Designing a nanobody against a bacterial GIY-YIG domain-containing protein

The starting nanobody lays its CDR3 loop along a strand of the target, a bacterial GIY-YIG domain-containing protein, while CDR1 and CDR2 close in alongside. All structures and binding effects here are computed estimates that only experiments could confirm.

Target: MYYVYVLYSKTQNKFYIGSTGDLKQRILEHQKNNVYTTSRMNNPKLVYYEACISKSDAQKREKQLKTGFGRGYLRRRLGDFLSGT

Starting nanobody: QVQLQESGGGLVQAGGSLTLSCAVSGLTSSNVLDGWFRQAPGKEREFVAAIDLVLEILYYTDSVKGRFTISRDNAKNTVFLQMNSLKPEDTAVYYCAAATRAFIVLIRRRSGYDYWGQGTQVTVSS

The predicted pose of the binder on its target:
């Protein structure tokens, strides 16, 4: 089982989208600032994830979410809640 | 096809216990979130408990903490709600719910779940 996940920094209004075979371990790595891309984010938090059966499907979903349409979807479901709370 | 089937509801006296079960089919490898909601007559459906199957985090509404326990048998794809020290205000139809994705801020909300069972009645008499 593979996972596509989204981290969000509220103060920077930035998403990071990634994929992994081990979500718990990968989130721990991000929390310890052991991932270059997110080590430069302010207080990134996990806000979304989904399961994918195959690694290739997870990589395709990661690319889809990184598009303007994918980010729009994330902002519609997450941005309103994060902004209001 | 995804199917959720609750069982274990019934009539119980205050202070008693019940265990609810929900058999989940069609989501076995993709299921990441299981939840229990309840709806009393004339009320909106409210969150009770949830388990994030991937991050292994449990969620409870405050009124059931210490009395209710959510758990899962992964081999049987069955989620349980153990209800102890039952009170008349726990009387409701209990619904199980599932999702293949998790919006973390929506885990306690109906909109966080895509699949629903038909419900099982729990009645707690004084």

Numbering is sequential along each chain, without an antibody scheme. The binder's Thr100, Ala102 and Ile104 form backbone hydrogen bonds with target Ala51, Tyr49 and Val47, respectively. Its Val32, Asp52, Val54 and Leu55 gather around target Tyr49, while its Phe103 reaches a neighbouring helix. Every mutation is made in the binder and judged against the baseline, the best design so far.

What happens with Asp52Ile in CDR2 and Ile104Thr in CDR3? The modelled interaction gets weaker. Isoleucine cannot keep the aspartate's hydrogen bond to target Tyr49, and the smaller threonine loses touch with that ring, although it gains a hydrogen bond to the backbone of target Leu46. Either mutation could be responsible.

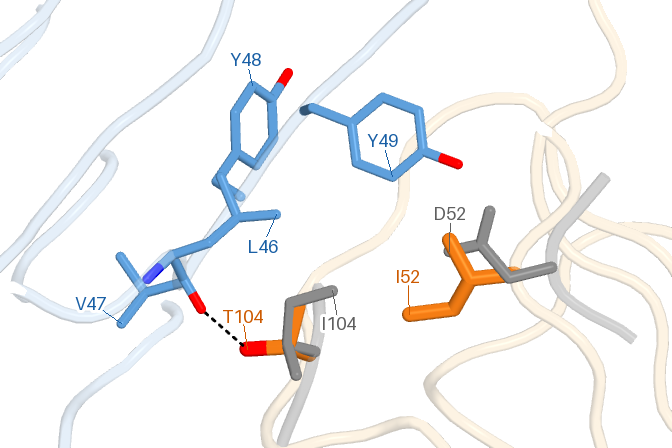
Asp52Ile and Ile104Thr near target Leu46 to Tyr49, with old side chains gray, new ones orange and target residues blue. Each close-up shows one of several predicted models, with close polar atoms joined by dashes; only those that persist from model to model count as bonds in the text.

How does Phe103Met fare alone? It weakens the modelled interaction. The phenylalanine lies against target Tyr48, Tyr73, Arg77 and Leu78, whereas methionine keeps only Tyr48 and Arg77. Hydrogen bonds from binder Thr100 and Ser111 also disappear, so the cost may come from a wider loosening of CDR3.

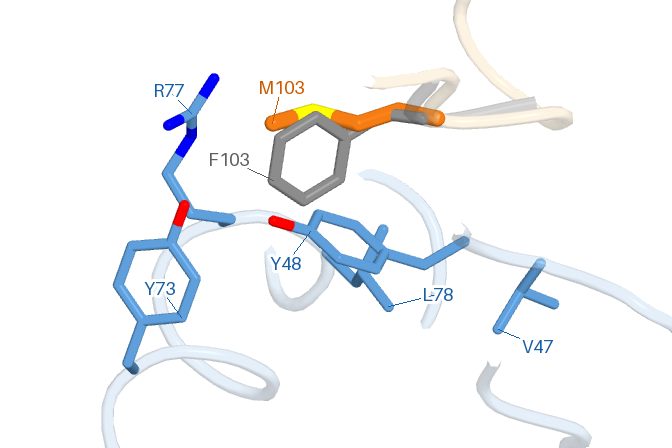
Phe103Met beside target Tyr48, Tyr73, Arg77 and Leu78.

What if Phe103Met comes with Asp52Arg? The modelled interaction becomes far weaker, and the binder cannot be placed reliably. Since methionine alone costs less, the long, positive arginine plausibly adds trouble where aspartate bonded to target Tyr49, but there are no dependable contacts to check.

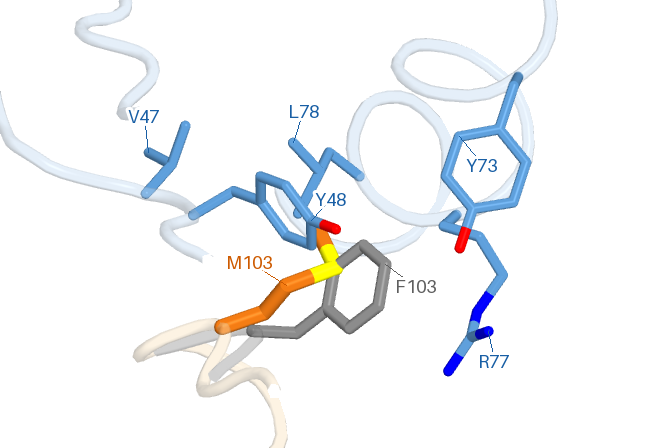
Phe103Met overlaid on the earlier pose, near target Tyr48, Tyr73, Arg77 and Leu78.

Does Ser111Met, later in CDR3, make a difference? The modelled interaction stays about the same. The serine's backbone hydrogen bond to target Arg77 gives way to a glancing contact, suggesting that this bond is dispensable on its own.

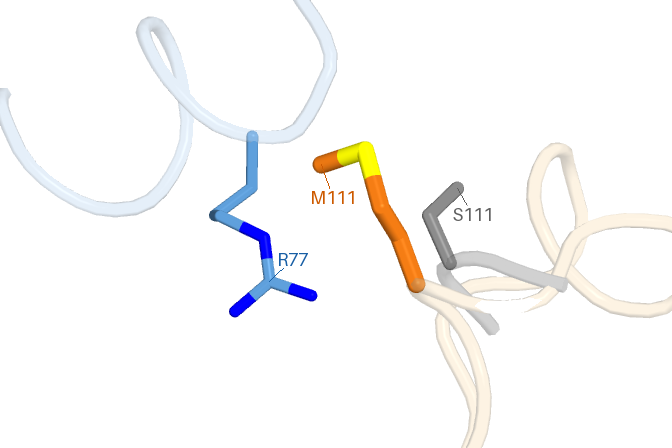
Ser111Met next to target Arg77.

And Ala102Val, in the stretch paired with the target strand? The modelled interaction gets stronger, and this variant becomes the baseline. Both residues bond to the backbone of target Tyr49 and rest against that residue, while binder Ile104 now loses contact with it. The contacts do not explain the gain, though branched valine may suit the extended backbone better.

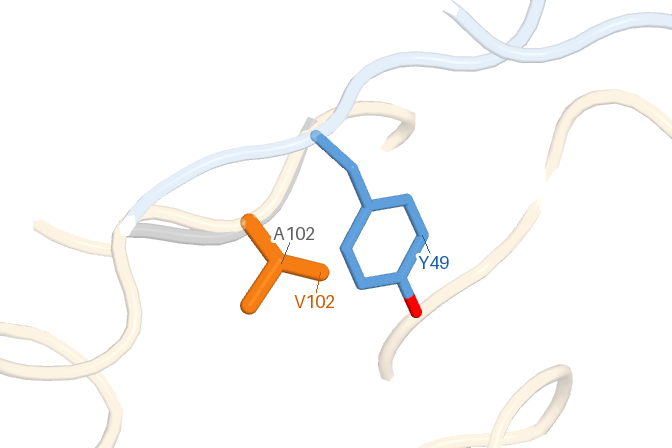
Ala102Val against target Tyr49.

What comes of Val54Phe in CDR2 together with Ile104Val? The modelled interaction weakens sharply. Phe54 keeps the valine's contacts with target Tyr3, Leu23 and Tyr49, and adds contact and a backbone hydrogen bond with Lys24. Val104 retains the isoleucine's partners. The contacts leave the drop unexplained, and neither mutation is isolated.

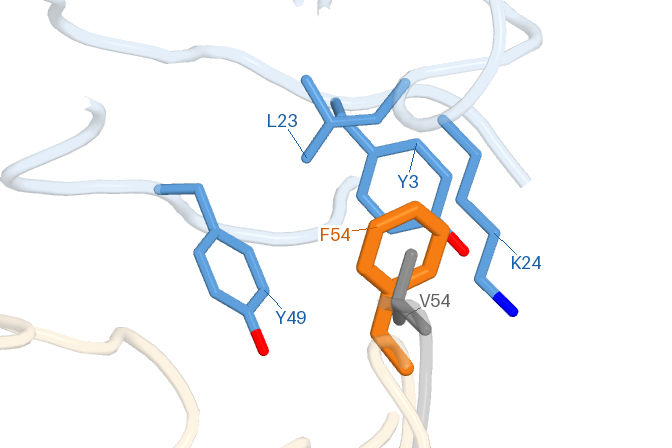
Val54Phe among target Tyr3, Leu23, Lys24 and Tyr49.

How does the interface respond to Arg101Tyr in CDR3? The modelled interaction is essentially unchanged. Tyrosine lies against target Tyr48 and Glu50 as arginine does, without putting a positive charge near target Arg77. Binder Arg109 also gains a salt bridge to target Asp80, yet no net benefit appears, and arginine stays at 101.

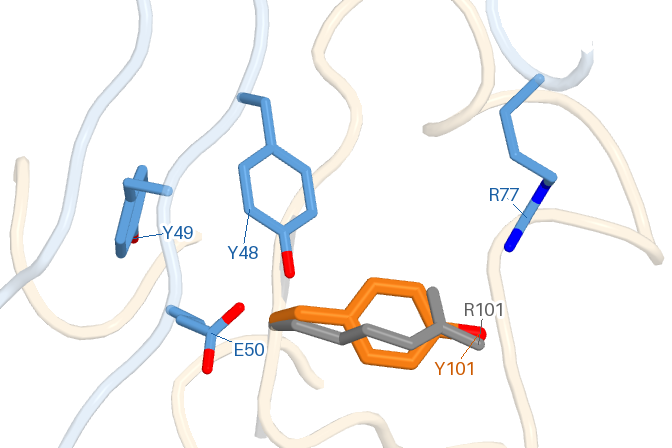
Arg101Tyr near target Tyr48, Glu50 and Arg77.

What about Ser30Ile in CDR1 with Ile104Phe? The modelled interaction strengthens, and both mutations join Val102 in the baseline. Where serine only brushed the target, Ile30 settles against its Met1 and Ile53. Phe104 keeps the backbone bond to target Val47 and extends its contacts from Leu46 and Val47 to Tyr48 and Tyr49. Burying more nonpolar surface plausibly helps, but the credit cannot be divided.

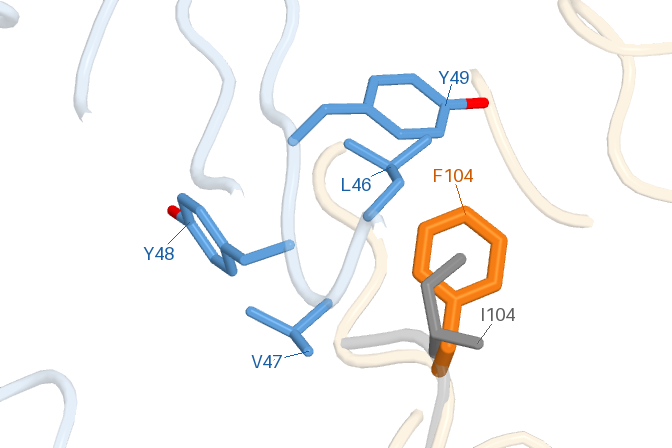
Ile104Phe along target Leu46, Val47, Tyr48 and Tyr49.

Where do Leu55Asp in CDR2 and Leu106Pro in CDR3 lead? To a much weaker modelled interaction, with no trustworthy placement of the binder. Leu55 rests on target Leu23 and Tyr49, a greasy patch that a charge may suit poorly. Leu106 only grazes target Arg77, but proline could distort the loop.

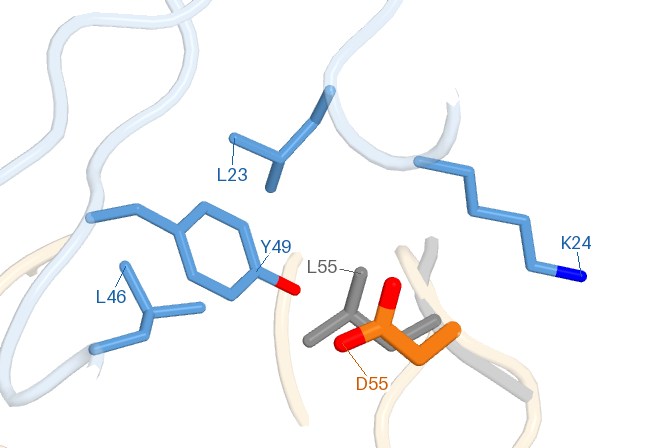
Leu55Asp overlaid on the earlier pose, near target Leu23, Lys24, Leu46 and Tyr49.

What does Arg101Tyr do on the present baseline? Again the modelled interaction holds steady. Contacts with target Tyr48 and Glu50 persist, and removing the like charge near target Arg77 brings no evident gain, so that repulsion is probably minor.

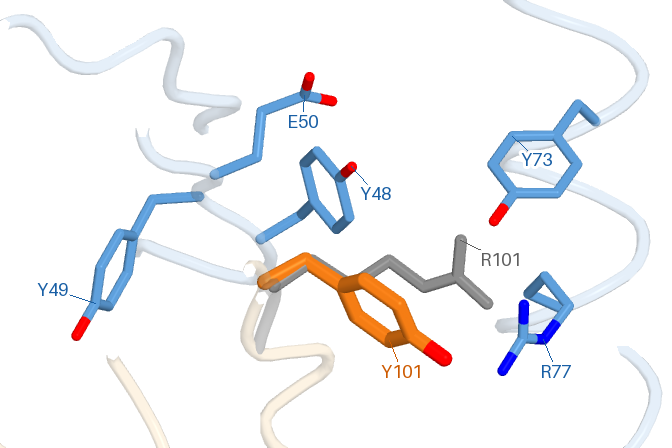
Arg101Tyr beside target Tyr48, Glu50, Tyr73 and Arg77.

How do Val32Tyr in CDR1 and Thr100Asn in CDR3 work out? The modelled interaction gets far weaker. Tyr32 reaches beyond target Tyr49 to Met1 and Ala51, but Asn100 lacks the threonine's backbone bond to Ala51. Binder Ile30 loses its partners, and Leu55 leaves target Tyr49. The bulky ring may be displacing its neighbours, though asparagine could also be responsible.

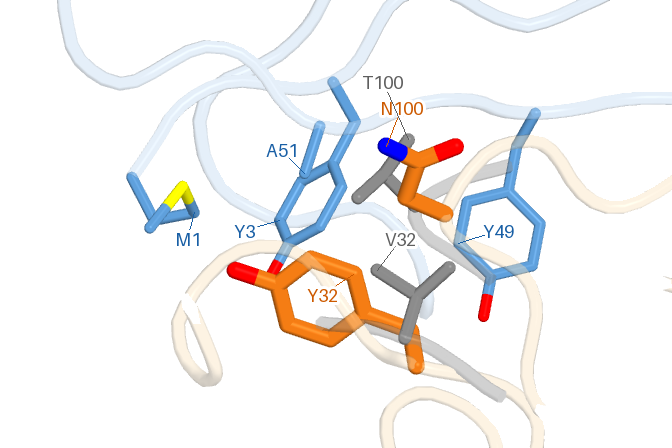
Val32Tyr and Thr100Asn near target Met1, Tyr3, Tyr49 and Ala51.

Does Ser29Leu in CDR1 change anything? The modelled interaction is much as before. Serine only skims target Met1 and Ile53, and leucine finds no consistent partner, so its nonpolar side chain probably has nothing to bury against.

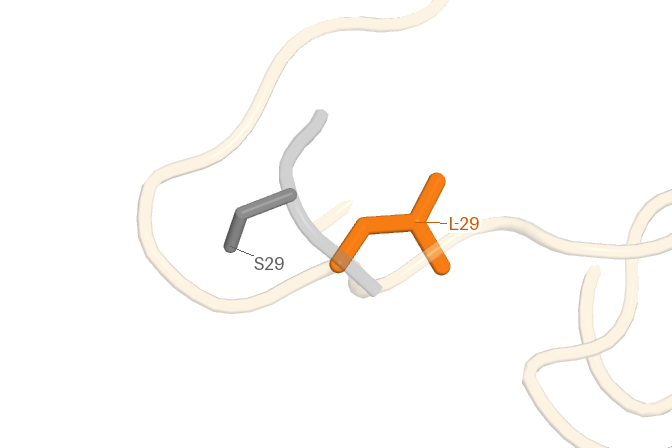
Ser29Leu, with the old binder overlaid on the new pose and no target residue close enough to draw.

What follows from Leu106Ile and Arg109Glu, both in CDR3? A weaker modelled interaction, with the binder in a different pose. Ile106 now meets target Tyr48, Arg77 and Leu78. Glu109 hydrogen-bonds to the backbone of target Asp80 and Phe81, but replaces the arginine's salt bridge to Asp80 with a like charge. That reversal may hurt, though the shifted pose and paired mutations cloud the cause.

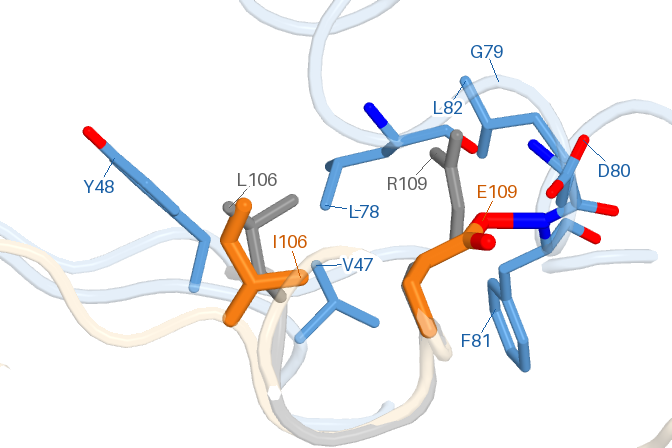
Leu106Ile and Arg109Glu near target Tyr48, Leu78, Asp80 and Phe81, with the old binder overlaid on the new pose.

How about Val105Ile in CDR3? The modelled interaction hardly moves. The longer side chain keeps target Phe81 and also reaches Leu78, but the added contact apparently contributes little, and valine is retained.

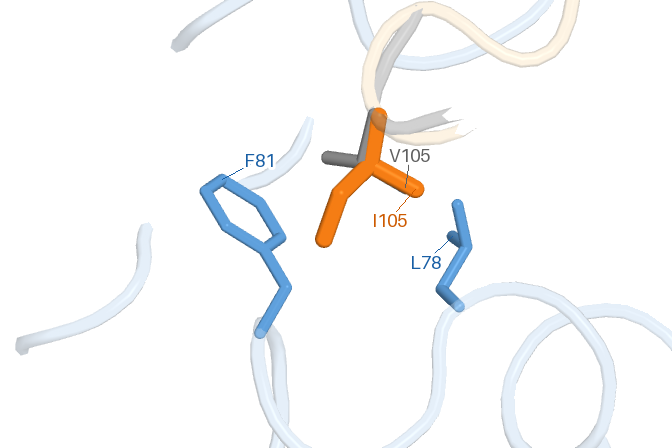
Val105Ile against target Leu78 and Phe81.

What is the effect of Phe103Ile with Ser111Asn? The modelled interaction remains about level. Ile103 loses target Tyr73 and Leu78, just as methionine did, while Asn111 preserves the backbone bond to target Arg77. The ring's full reach therefore seems unnecessary here, perhaps because the rest of CDR3 stays in place.

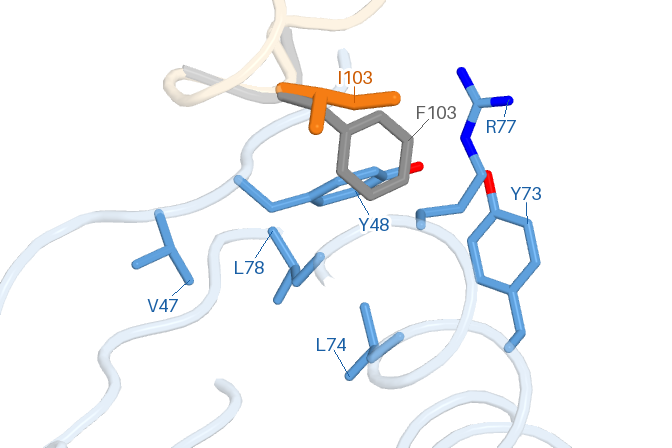
Phe103Ile near target Tyr48, Tyr73, Arg77 and Leu78.

And if Ile30Tyr is made in CDR1? There is no clear change in the modelled interaction. Tyrosine keeps target Ile53 and exchanges Met1 for Ala51 and Cys52, suggesting that this edge accepts differently shaped side chains. Isoleucine stays.

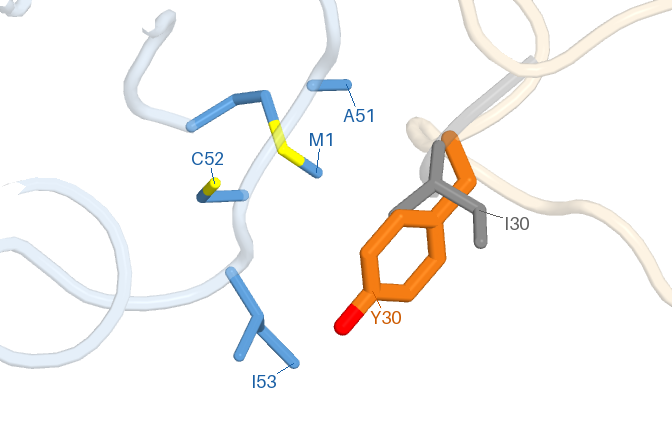
Ile30Tyr beside target Met1, Ala51, Cys52 and Ile53.

How do Val32Met and Phe104Val compare with the baseline? Together they weaken the modelled interaction. Met32 spreads onto target Tyr3, Glu50 and Ala51, while Val104 gives up Tyr48. Binder Thr100 loses its backbone bond, and Ile30 slips off target Ile53. Those last losses also accompanied Tyr32, hinting at crowding, though the smaller residue at 104 may contribute.

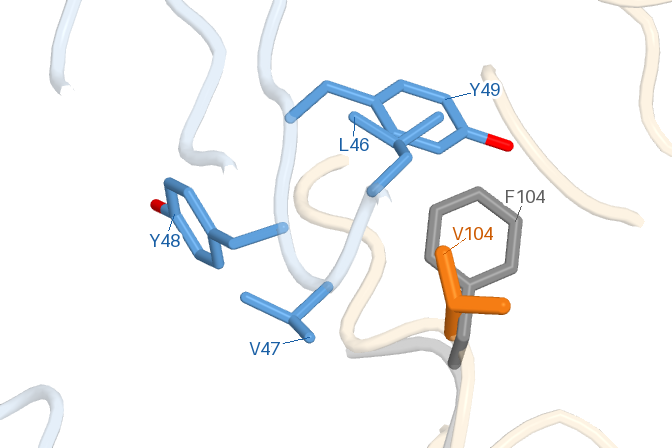
Phe104Val along target Leu46, Val47, Tyr48 and Tyr49.

What do Phe103Asp and Phe104Trp bring? The modelled interaction becomes much weaker. Asp103 forms a salt bridge with target Arg77 but loses Tyr73 and Leu78, and binder Ser111 loses its bond to Arg77. Trp104 keeps target Val47 and reaches Phe81, abandoning Leu46, Tyr48 and Tyr49. The salt bridge seems unable to offset a charge in a largely nonpolar site, an oversized ring, or both.

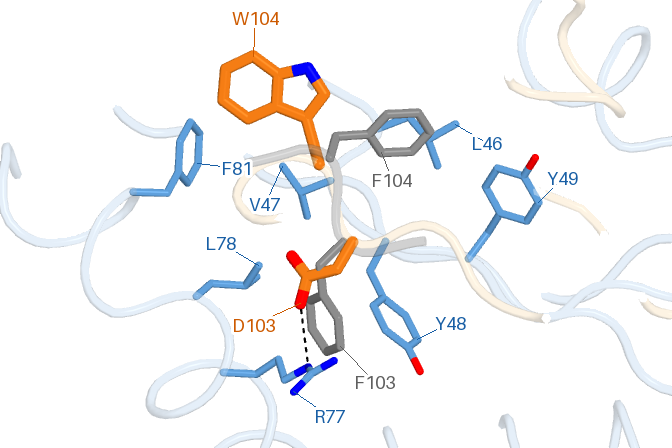
Phe103Asp and Phe104Trp near target Leu46 to Tyr49, Arg77, Leu78 and Phe81.

The best design overall carries Ser30Ile, Ala102Val and Ile104Phe. It is predicted to bind more strongly than the start, with moderate confidence in its interface.

Final nanobody: QVQLQESGGGLVQAGGSLTLSCAVSGLTSINVLDGWFRQAPGKEREFVAAIDLVLEILYYTDSVKGRFTISRDNAKNTVFLQMNSLKPEDTAVYYCAAATRVFFVLIRRRSGYDYWGQGTQVTVSS

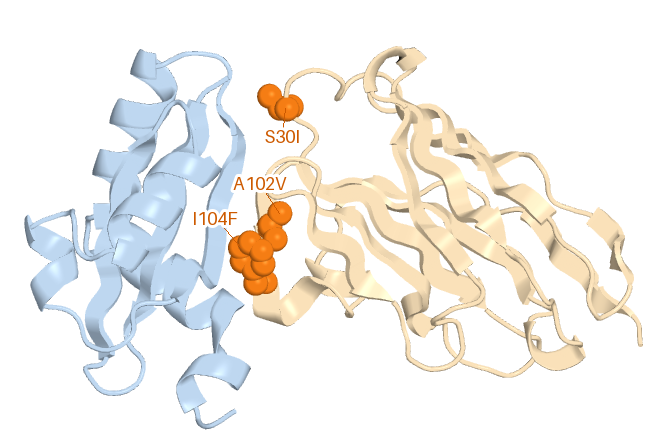
The final complex, with the target pale blue, the binder pale orange and the side chains that differ from the start as orange spheres.

For this target, the predictions favor a CDR3 that pairs its backbone with target Val47, Tyr49 and Ala51 and covers that strand with nonpolar side chains. Valine at binder position 102 is the clearest gain. Phenylalanine at 104 and isoleucine at 30 are supported as a pair, with tyrosine also accepted at 30. Position 103 suits phenylalanine, or isoleucine when accompanied by Asn111. Around target Tyr49, the favored arrangement keeps compact valines at 32 and 54, leucine at 55 and a hydrogen-bonding aspartate at 52, with binder Arg109 facing target Asp80 farther along. The substitutions tried singly at 29, 101, 105 and 111 matter little.

The predictions discourage methionine at 103 and, on evidence from paired mutations only, extra bulk at 32 or 54, charges at 55 or 103, replacing Asp52 or Thr100, proline at 106, a charge reversal at 109, and small residues or tryptophan at 104. Extra contacts alone are a poor guide, since several variants gain them while their modelled interaction weakens.